A helix that mixes greasy and charged side chains poses an awkward chemical problem: a partner must cover the hydrocarbon without stranding polar groups away from water. The site here, on a muconolactone isomerase domain-containing protein from Bacteroidota, was of that kind, with leucines among glutamates, lysines and amides, and valines on neighboring strands. The binder was a helical miniprotein of 75 residues. Every structure and outcome described here came from computational prediction, and none from measurement.

Target sequence: MKRIFVDISSDLNRVNNLQELLPKQLEAANVMKEQGVLEHVFVKSGGTGAVLIFKDVEEHTVKELVATLPLAPYFGTIAVNLVEKSF

Starting binder: MSEEAERYLRELRRYLRRAEELGMPHIAPGVRVLMRVVRKAKRTGDPDDMEWAVGMTSAARDFIREQLAEKAAQQ

Backbone model:
Amino acid sequence: MKRIFVDISSDLNRVNNLQELLPKQLEAANVMKEQGVLEHVFVKSGGTGAVLIFKDVEEHTVKELVATLPLAPYFGTIAVNLVEKSF
Amino acid sequence: MSEEAERYLRELRRYLRRAEELGMPHIAPGVRVLMRVVRKAKRTGDPDDMEWAVGMTSAARDFIREQLAEKAAQQ
């Protein structure tokens, strides 16, 4: 099964309004889950980033979706890879 | 499943009460999103919904606890 693996680095300590943005970020992620395109979210220790797993969606759409996330202005490195879920 | 979802709801309600005690209304919206997701998992009984609810809660838990603890230390 094909997946899009997104590895995001960030420093949440640099987000001045994290209290305002975090609820919006959670809601946006939940919307994407309900749409069937966001399967998993892993949060890296210490607010240093996240790993997002998308399914049933093309890579270019994933890049657009990630750019719409409320925390996207604070993302550093974003790596996007097409992968295959073998098991 | 139902018991696990209830444990998460109790945790999240504790955060709401603590935020109220500390005068931190800005915490409540995020906690309410998490509660909505957990309640859906409880309603559907779907393991995938519960896994999603656990993941979302885990993503936010440390931040919520840190915010509450920082405010409490100022009291």

In the starting model, the binder's second and third helices faced the site. Each round mutated the baseline, meaning the best design so far, and was compared with it.

## Round 1

Changing binder Lys40 to Ser was strongly disfavored by the calculation. The lysine, on helix 2, had formed a salt bridge with target Glu34, and the variant could not be placed on the target with confidence. Serine is short and uncharged, so losing that ion pair was the likely cause.

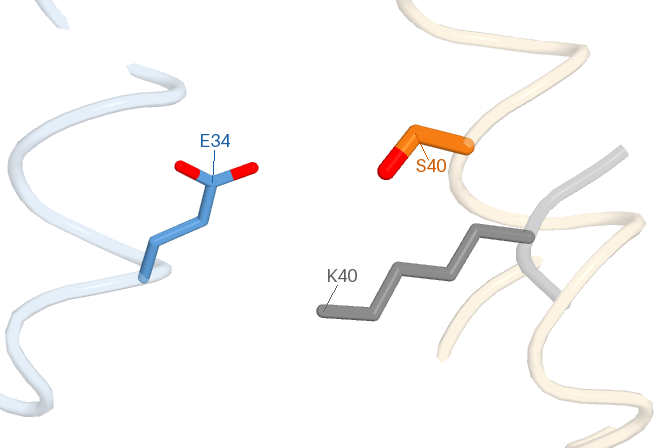
Lys40 to Ser near target Glu34, with the old side chain gray, the new one orange and target residues blue. Throughout, dashed lines are the polar contacts of just the one model drawn; the discussion ignores those that don't recur across predictions.

## Round 2

With binder Val33 to Pro, predicted binding was reduced. Valine had rested against target Leu26, whereas proline only grazed target Glu27, and the binder's Leu34 lost Leu26 too. Proline lacks a backbone NH and may have distorted helix 2.

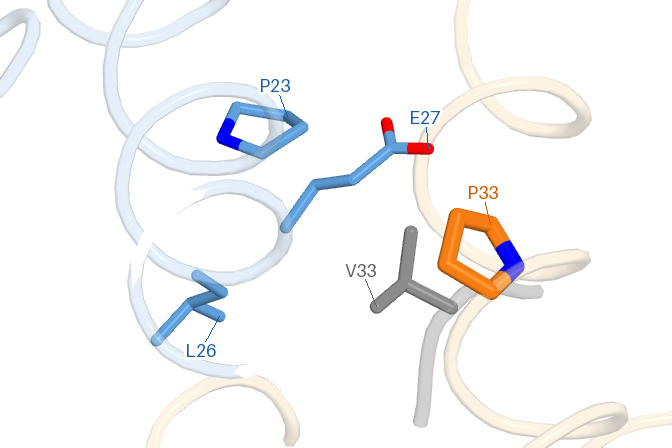
Val33 to Pro beside target Pro23, Leu26 and Glu27.

## Round 3

Binder mutations Val33 to Met, Leu34 to Tyr and Ala59 to Trp were together disfavored. Met33 and Tyr34 kept contact with target Leu26, and Met33 added target Glu27. On helix 3, where alanine had scarcely reached target Val43, Trp59 met the target's Leu12, Leu22, Leu26 and Val43. The wider contact left the setback unexplained, and no one mutation could be blamed.

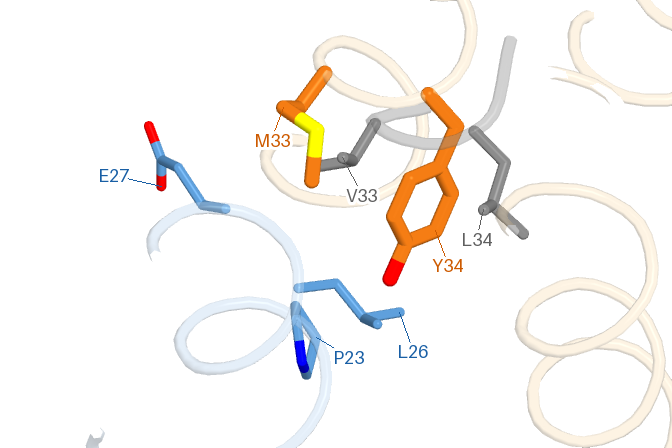
Val33 to Met and Leu34 to Tyr near target Pro23, Leu26 and Glu27.

## Round 4

Binder Glu51 to Thr, Met56 to Ala and Phe63 to Met, all on helix 3, sharply reduced predicted binding. Position 51 lost a faint touch on target His40, and Ala56 gave up methionine's packing against target Leu26 and Asn30. Met63 held target Leu18 and Leu22 but not Gln19. Thinner coverage of the site plausibly accounted for the combined loss.

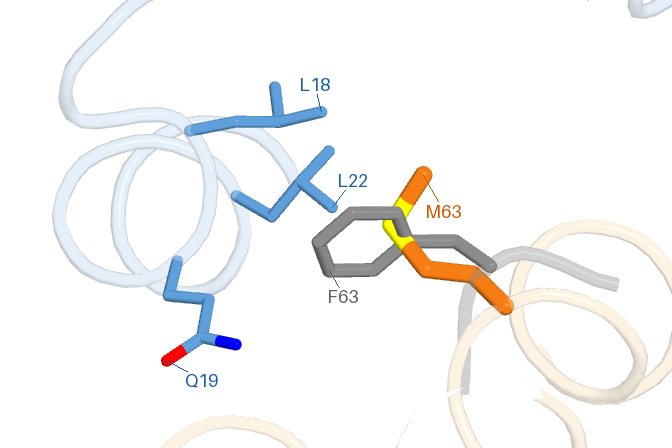
Phe63 to Met beside target Leu18, Gln19 and Leu22.

## Round 5

The calculation disfavored binder Ala60 to Gly. Alanine had brushed target Leu26, and glycine made no lasting contact. Removing the methyl group may have loosened helix 3, since glycine supports helices poorly.

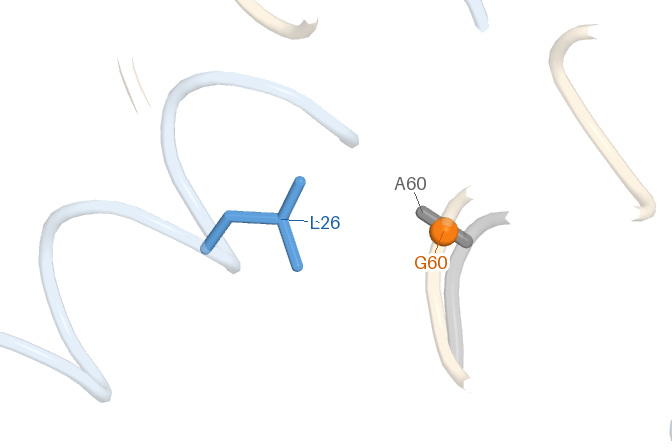
Ala60 to Gly near target Leu26.

## Round 6

Binder Val33 to Phe improved predicted binding and entered the baseline. Where valine had reached only target Leu26, the ring also lay against target Glu27 and Asn30. Its broad face apparently outweighed losses elsewhere: the packing of binder His26 on target Gln19 and of binder Leu34 on target Leu26, and the salt bridge from binder Arg36 to target Glu27.

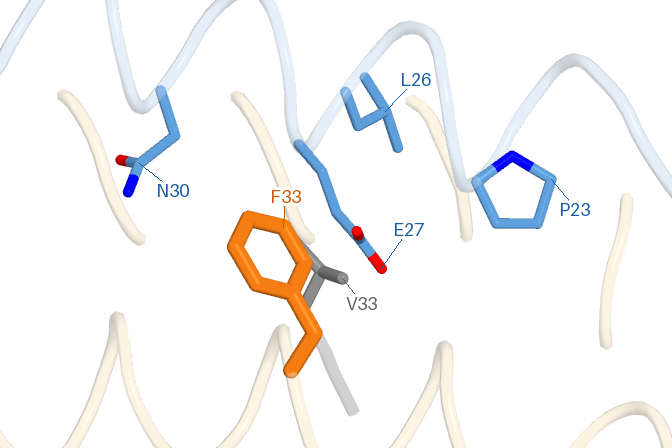
Val33 to Phe among target Pro23, Leu26, Glu27 and Asn30.

## Round 7

Binder Gly30 to Leu was favored by the calculation and was carried forward. Glycine had hardly met target Pro23, while leucine packed against its nonpolar ring, and binder His26 settled onto target Gln19 and Glu20. Leucine probably both filled a gap and steadied helix 2.

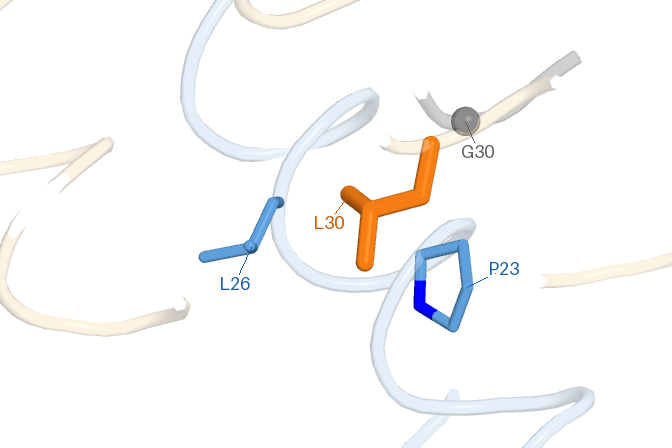
Gly30 to Leu near target Pro23 and Leu26.

## Round 8

After binder Arg43 to Ala, predicted binding was essentially unchanged, and the baseline kept arginine. Neither side chain at this helix 2 position made persistent contact with the target.

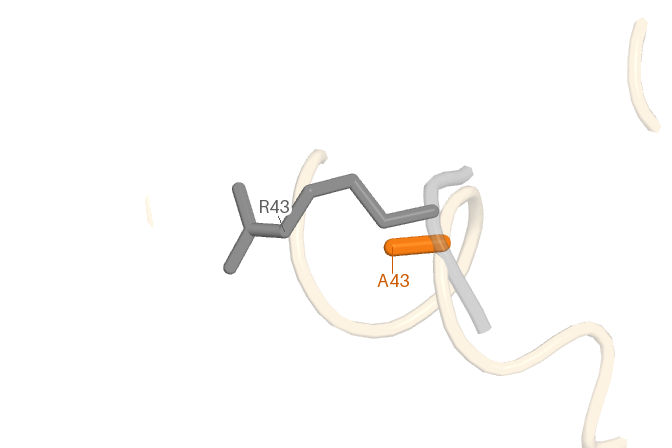
Arg43 to Ala, with no target residue close enough to be drawn.

## Round 9

Binder Leu30 to Pro was heavily disfavored. Proline still lay on target Pro23. Binder His26 lost target Glu20 but gained a hydrogen bond to target Gln19, and binder Trp52 picked up target Ala29. These small shifts explained little, and strain from proline within the helix seemed more likely.

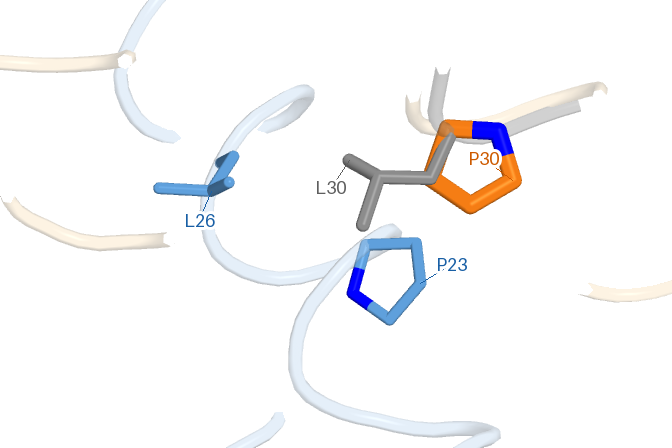
Leu30 to Pro near target Pro23 and Leu26.

## Round 10

Combining binder Pro29 to Asn, Leu30 to Gly and Ser58 to Ala greatly reduced predicted binding. No reliable docked arrangement emerged. Of the replaced residues, only Leu30 had steadily touched the target, at Pro23. Earlier designs had docked with Gly30, however, so that reversal was probably not the whole cause.

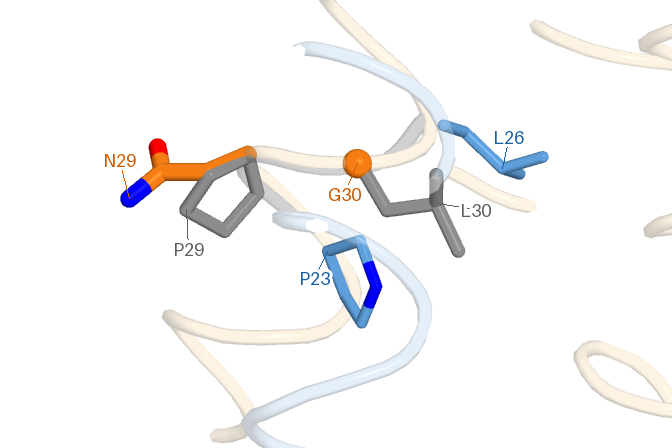
Leu30 to Gly and Pro29 to Asn near target Pro23 and Leu26, with the variant laid onto the earlier design's pose.

## Round 11

Binder Phe33 to Lys, Asp48 to Glu and Ala60 to Val were strongly disfavored as a set. The new lysine kept target Glu27 but lost the ring's contacts with target Leu26 and Asn30. Binder Glu48, unlike the aspartate, formed a salt bridge with the target's Lys33. Val60 reached target Leu22 and Leu26, and binder Leu30 also gained Leu26. Losing the ring or crowding position 60 might have outweighed these gains.

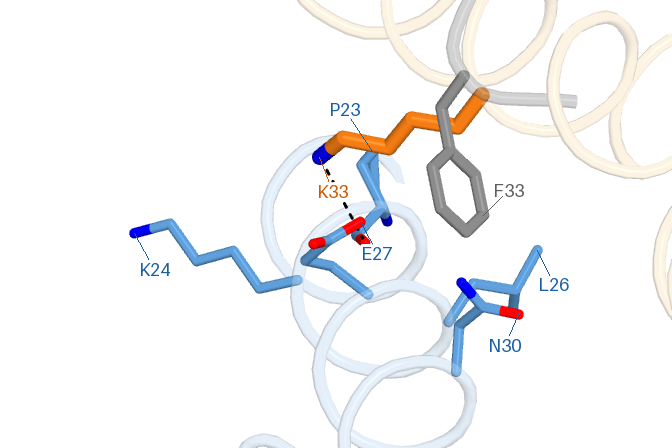
Phe33 to Lys near target Leu26, Glu27 and Asn30.

## Round 12

Predicted binding was much reduced by binder Trp52 to Tyr. On helix 3, tryptophan had hydrogen-bonded to target Asn30 and packed against target Lys33, Leu38 and Val41. With tyrosine, the position of the binder became uncertain. A phenol presumably could not reproduce the indole's breadth and hydrogen-bond geometry.

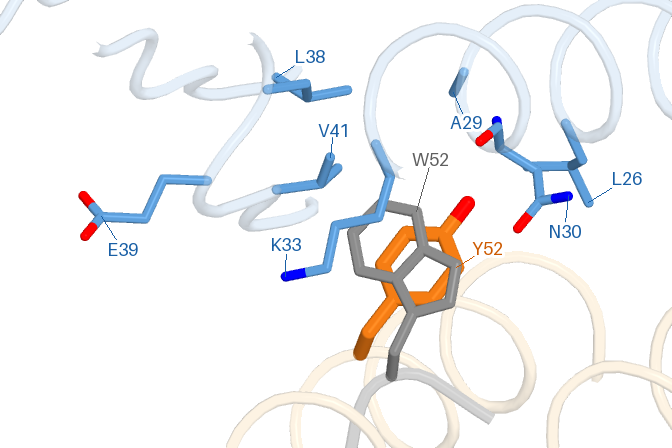
Trp52 to Tyr near target Asn30, Lys33, Leu38 and Val41.

## Round 13

The calculation strongly disfavored binder Ala60 to Leu. Despite its size, leucine made no stable target contact where alanine had grazed target Leu26. Binder Trp52 gained packing on target Asn30, while binder His26 lost target Glu20. With glycine also disfavored, position 60 appeared to suit a small, helix-forming residue.

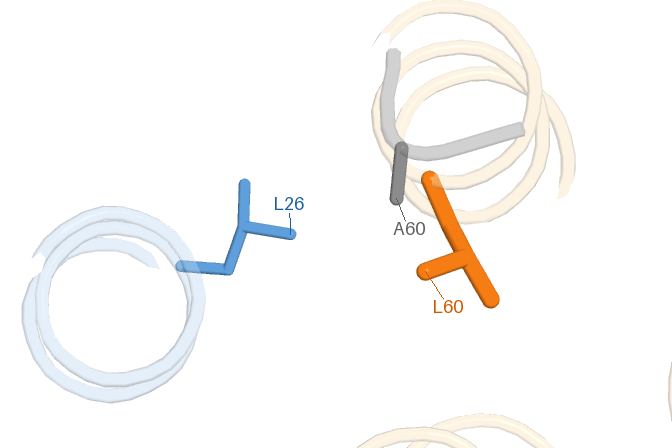
Ala60 to Leu near target Leu26.

## Round 14

Binder Leu30 to Tyr reduced predicted binding by a wide margin. Tyrosine touched target Leu26 as well as Pro23, and binder Trp52 and Phe63 gained target Ala29 and Pro23, respectively. However, binder His26 left target Gln19 and Glu20, and binder Lys40 lost its salt bridge to target Glu34. The larger ring may have displaced helix 2 at both ends of the interface.

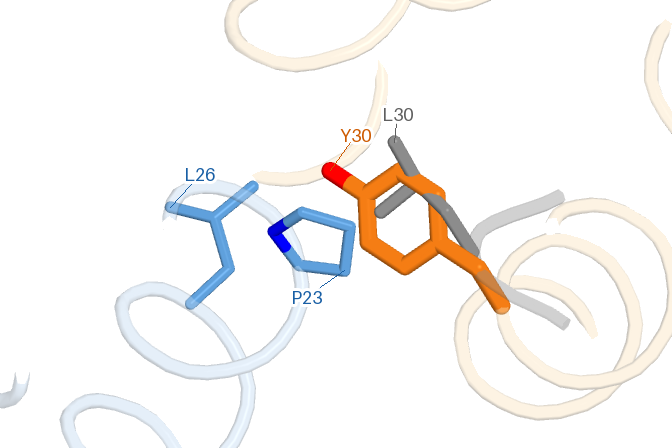
Leu30 to Tyr near target Pro23 and Leu26.

## Round 15

Together, binder Arg18 to Lys, Pro29 to Arg and Ala59 to Phe improved predicted binding, and all three joined the baseline. Position 18, on helix 1, stayed off the interface. Proline at 29 had by now no steady contact, but arginine packed along target Pro23 and Lys24 and paired with target Glu27, despite Lys24's nearby positive charge. Phe59 covered target Leu22, Leu26 and Val43, a nonpolar patch that alanine had barely reached.

Meanwhile, binder Met56 lost packing on target Asn30, and binder Gln67 on target Gln19. Either the new ion pair or the new ring could have driven the gain, as neither was tested alone.

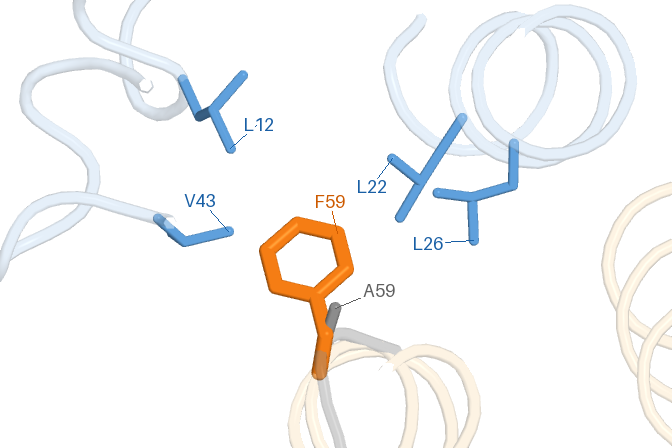
Ala59 to Phe near target Leu12, Leu22, Leu26 and Val43.

## Round 16

Binder Arg29 to Asn, Val37 to Gln and Gln67 to Tyr were jointly disfavored. Asn29 lost all of arginine's contacts, including the salt bridge to target Glu27. Gln37, like valine, only skimmed target Asn30. Tyr67 traded a hydrogen bond to target Gln19 for packing, and binder Met56 left target Leu26. The lost polar pairings plausibly contributed.

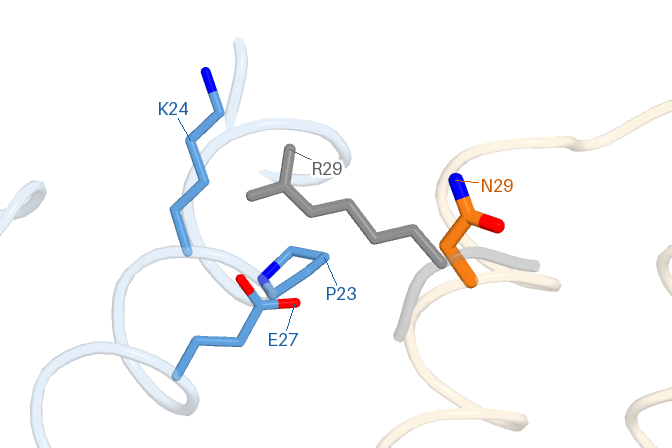
Arg29 to Asn near target Pro23, Lys24 and Glu27.

## Round 17

Binder Phe33 to Tyr reduced predicted binding. Tyrosine stayed against target Glu27 and Asn30 and added a hydrogen bond to Asn30, but lost target Leu26. Binder Met56 regained target Asn30, while binder Arg29 slipped off target Pro23. The hydrogen bond seemingly did not repay the lost nonpolar packing.

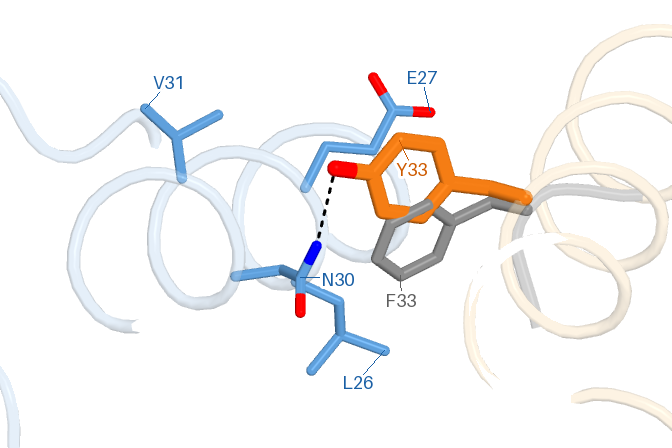
Phe33 to Tyr near target Leu26, Glu27 and Asn30.

## Round 18

Binder Trp52 to Phe was markedly disfavored. Phenylalanine touched target Asn30 and Lys33 but could not hydrogen-bond to Asn30, and no longer reached target Leu38 or Val41. Binder Arg29 lost target Pro23, and binder Asp48 lost a salt bridge it had by then formed with target Lys33. As with tyrosine, a single ring seemed an inadequate substitute for the indole.

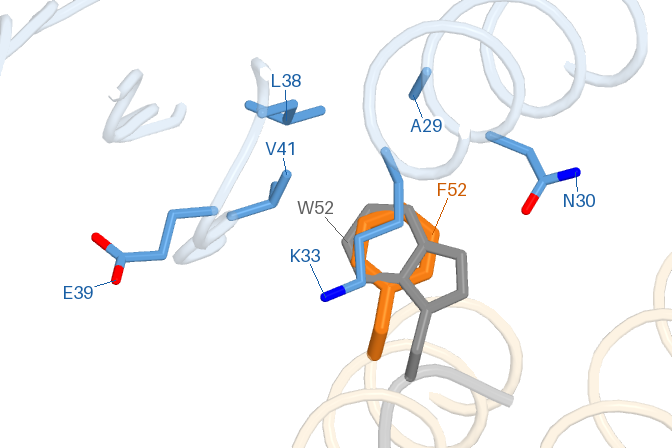
Trp52 to Phe near target Asn30, Lys33, Leu38 and Val41.

## What the predictions favored

The best design came from round 15 and carried Arg18 to Lys, Pro29 to Arg, Gly30 to Leu, Val33 to Phe and Ala59 to Phe. Its interface was modelled with confidence, and its predicted binding was greatly improved over the start.

Final binder: MSEEAERYLRELRRYLRKAEELGMPHIARLVRFLMRVVRKAKRTGDPDDMEWAVGMTSFARDFIREQLAEKAAQQ

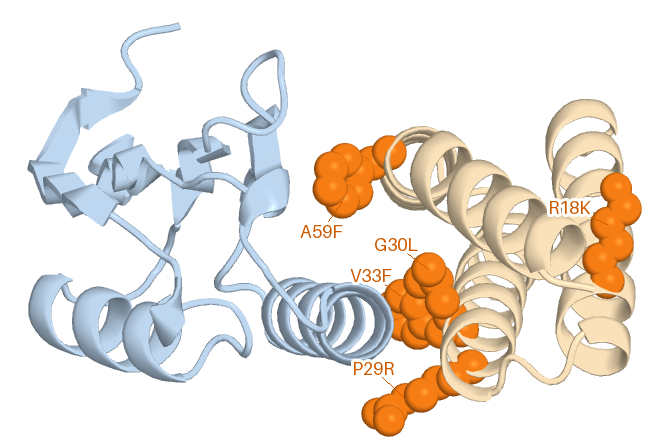
The whole final complex, with the target pale blue, the binder pale orange and side chains that differ from the start as orange spheres.

The predictions favored a nonpolar center with polar partners at its edges. Single mutations supported binder Trp52 against target Asn30, Lys33, Leu38 and Val41, binder Phe33 over target Leu26, and a medium aliphatic residue, binder Leu30, on target Pro23. They also supported a long cation at binder position 40 for target Glu34 and a small alanine at binder position 60.

With less direct evidence, the favored design used binder Met56, Phe59 and Phe63 to cover target Leu18, Leu22, Leu26 and Val43. Binder Arg29 and Asp48 paired with target Glu27 and Lys33, while binder His26, Ile27 and Gln67 gathered around target Gln19.

On the binder, the predictions argued against proline at 30 or 33, tyrosine at either, smaller rings at 52, serine at 40, and glycine or leucine at 60. Added contacts did not guarantee better predicted binding, particularly when they displaced existing packing or salt bridges.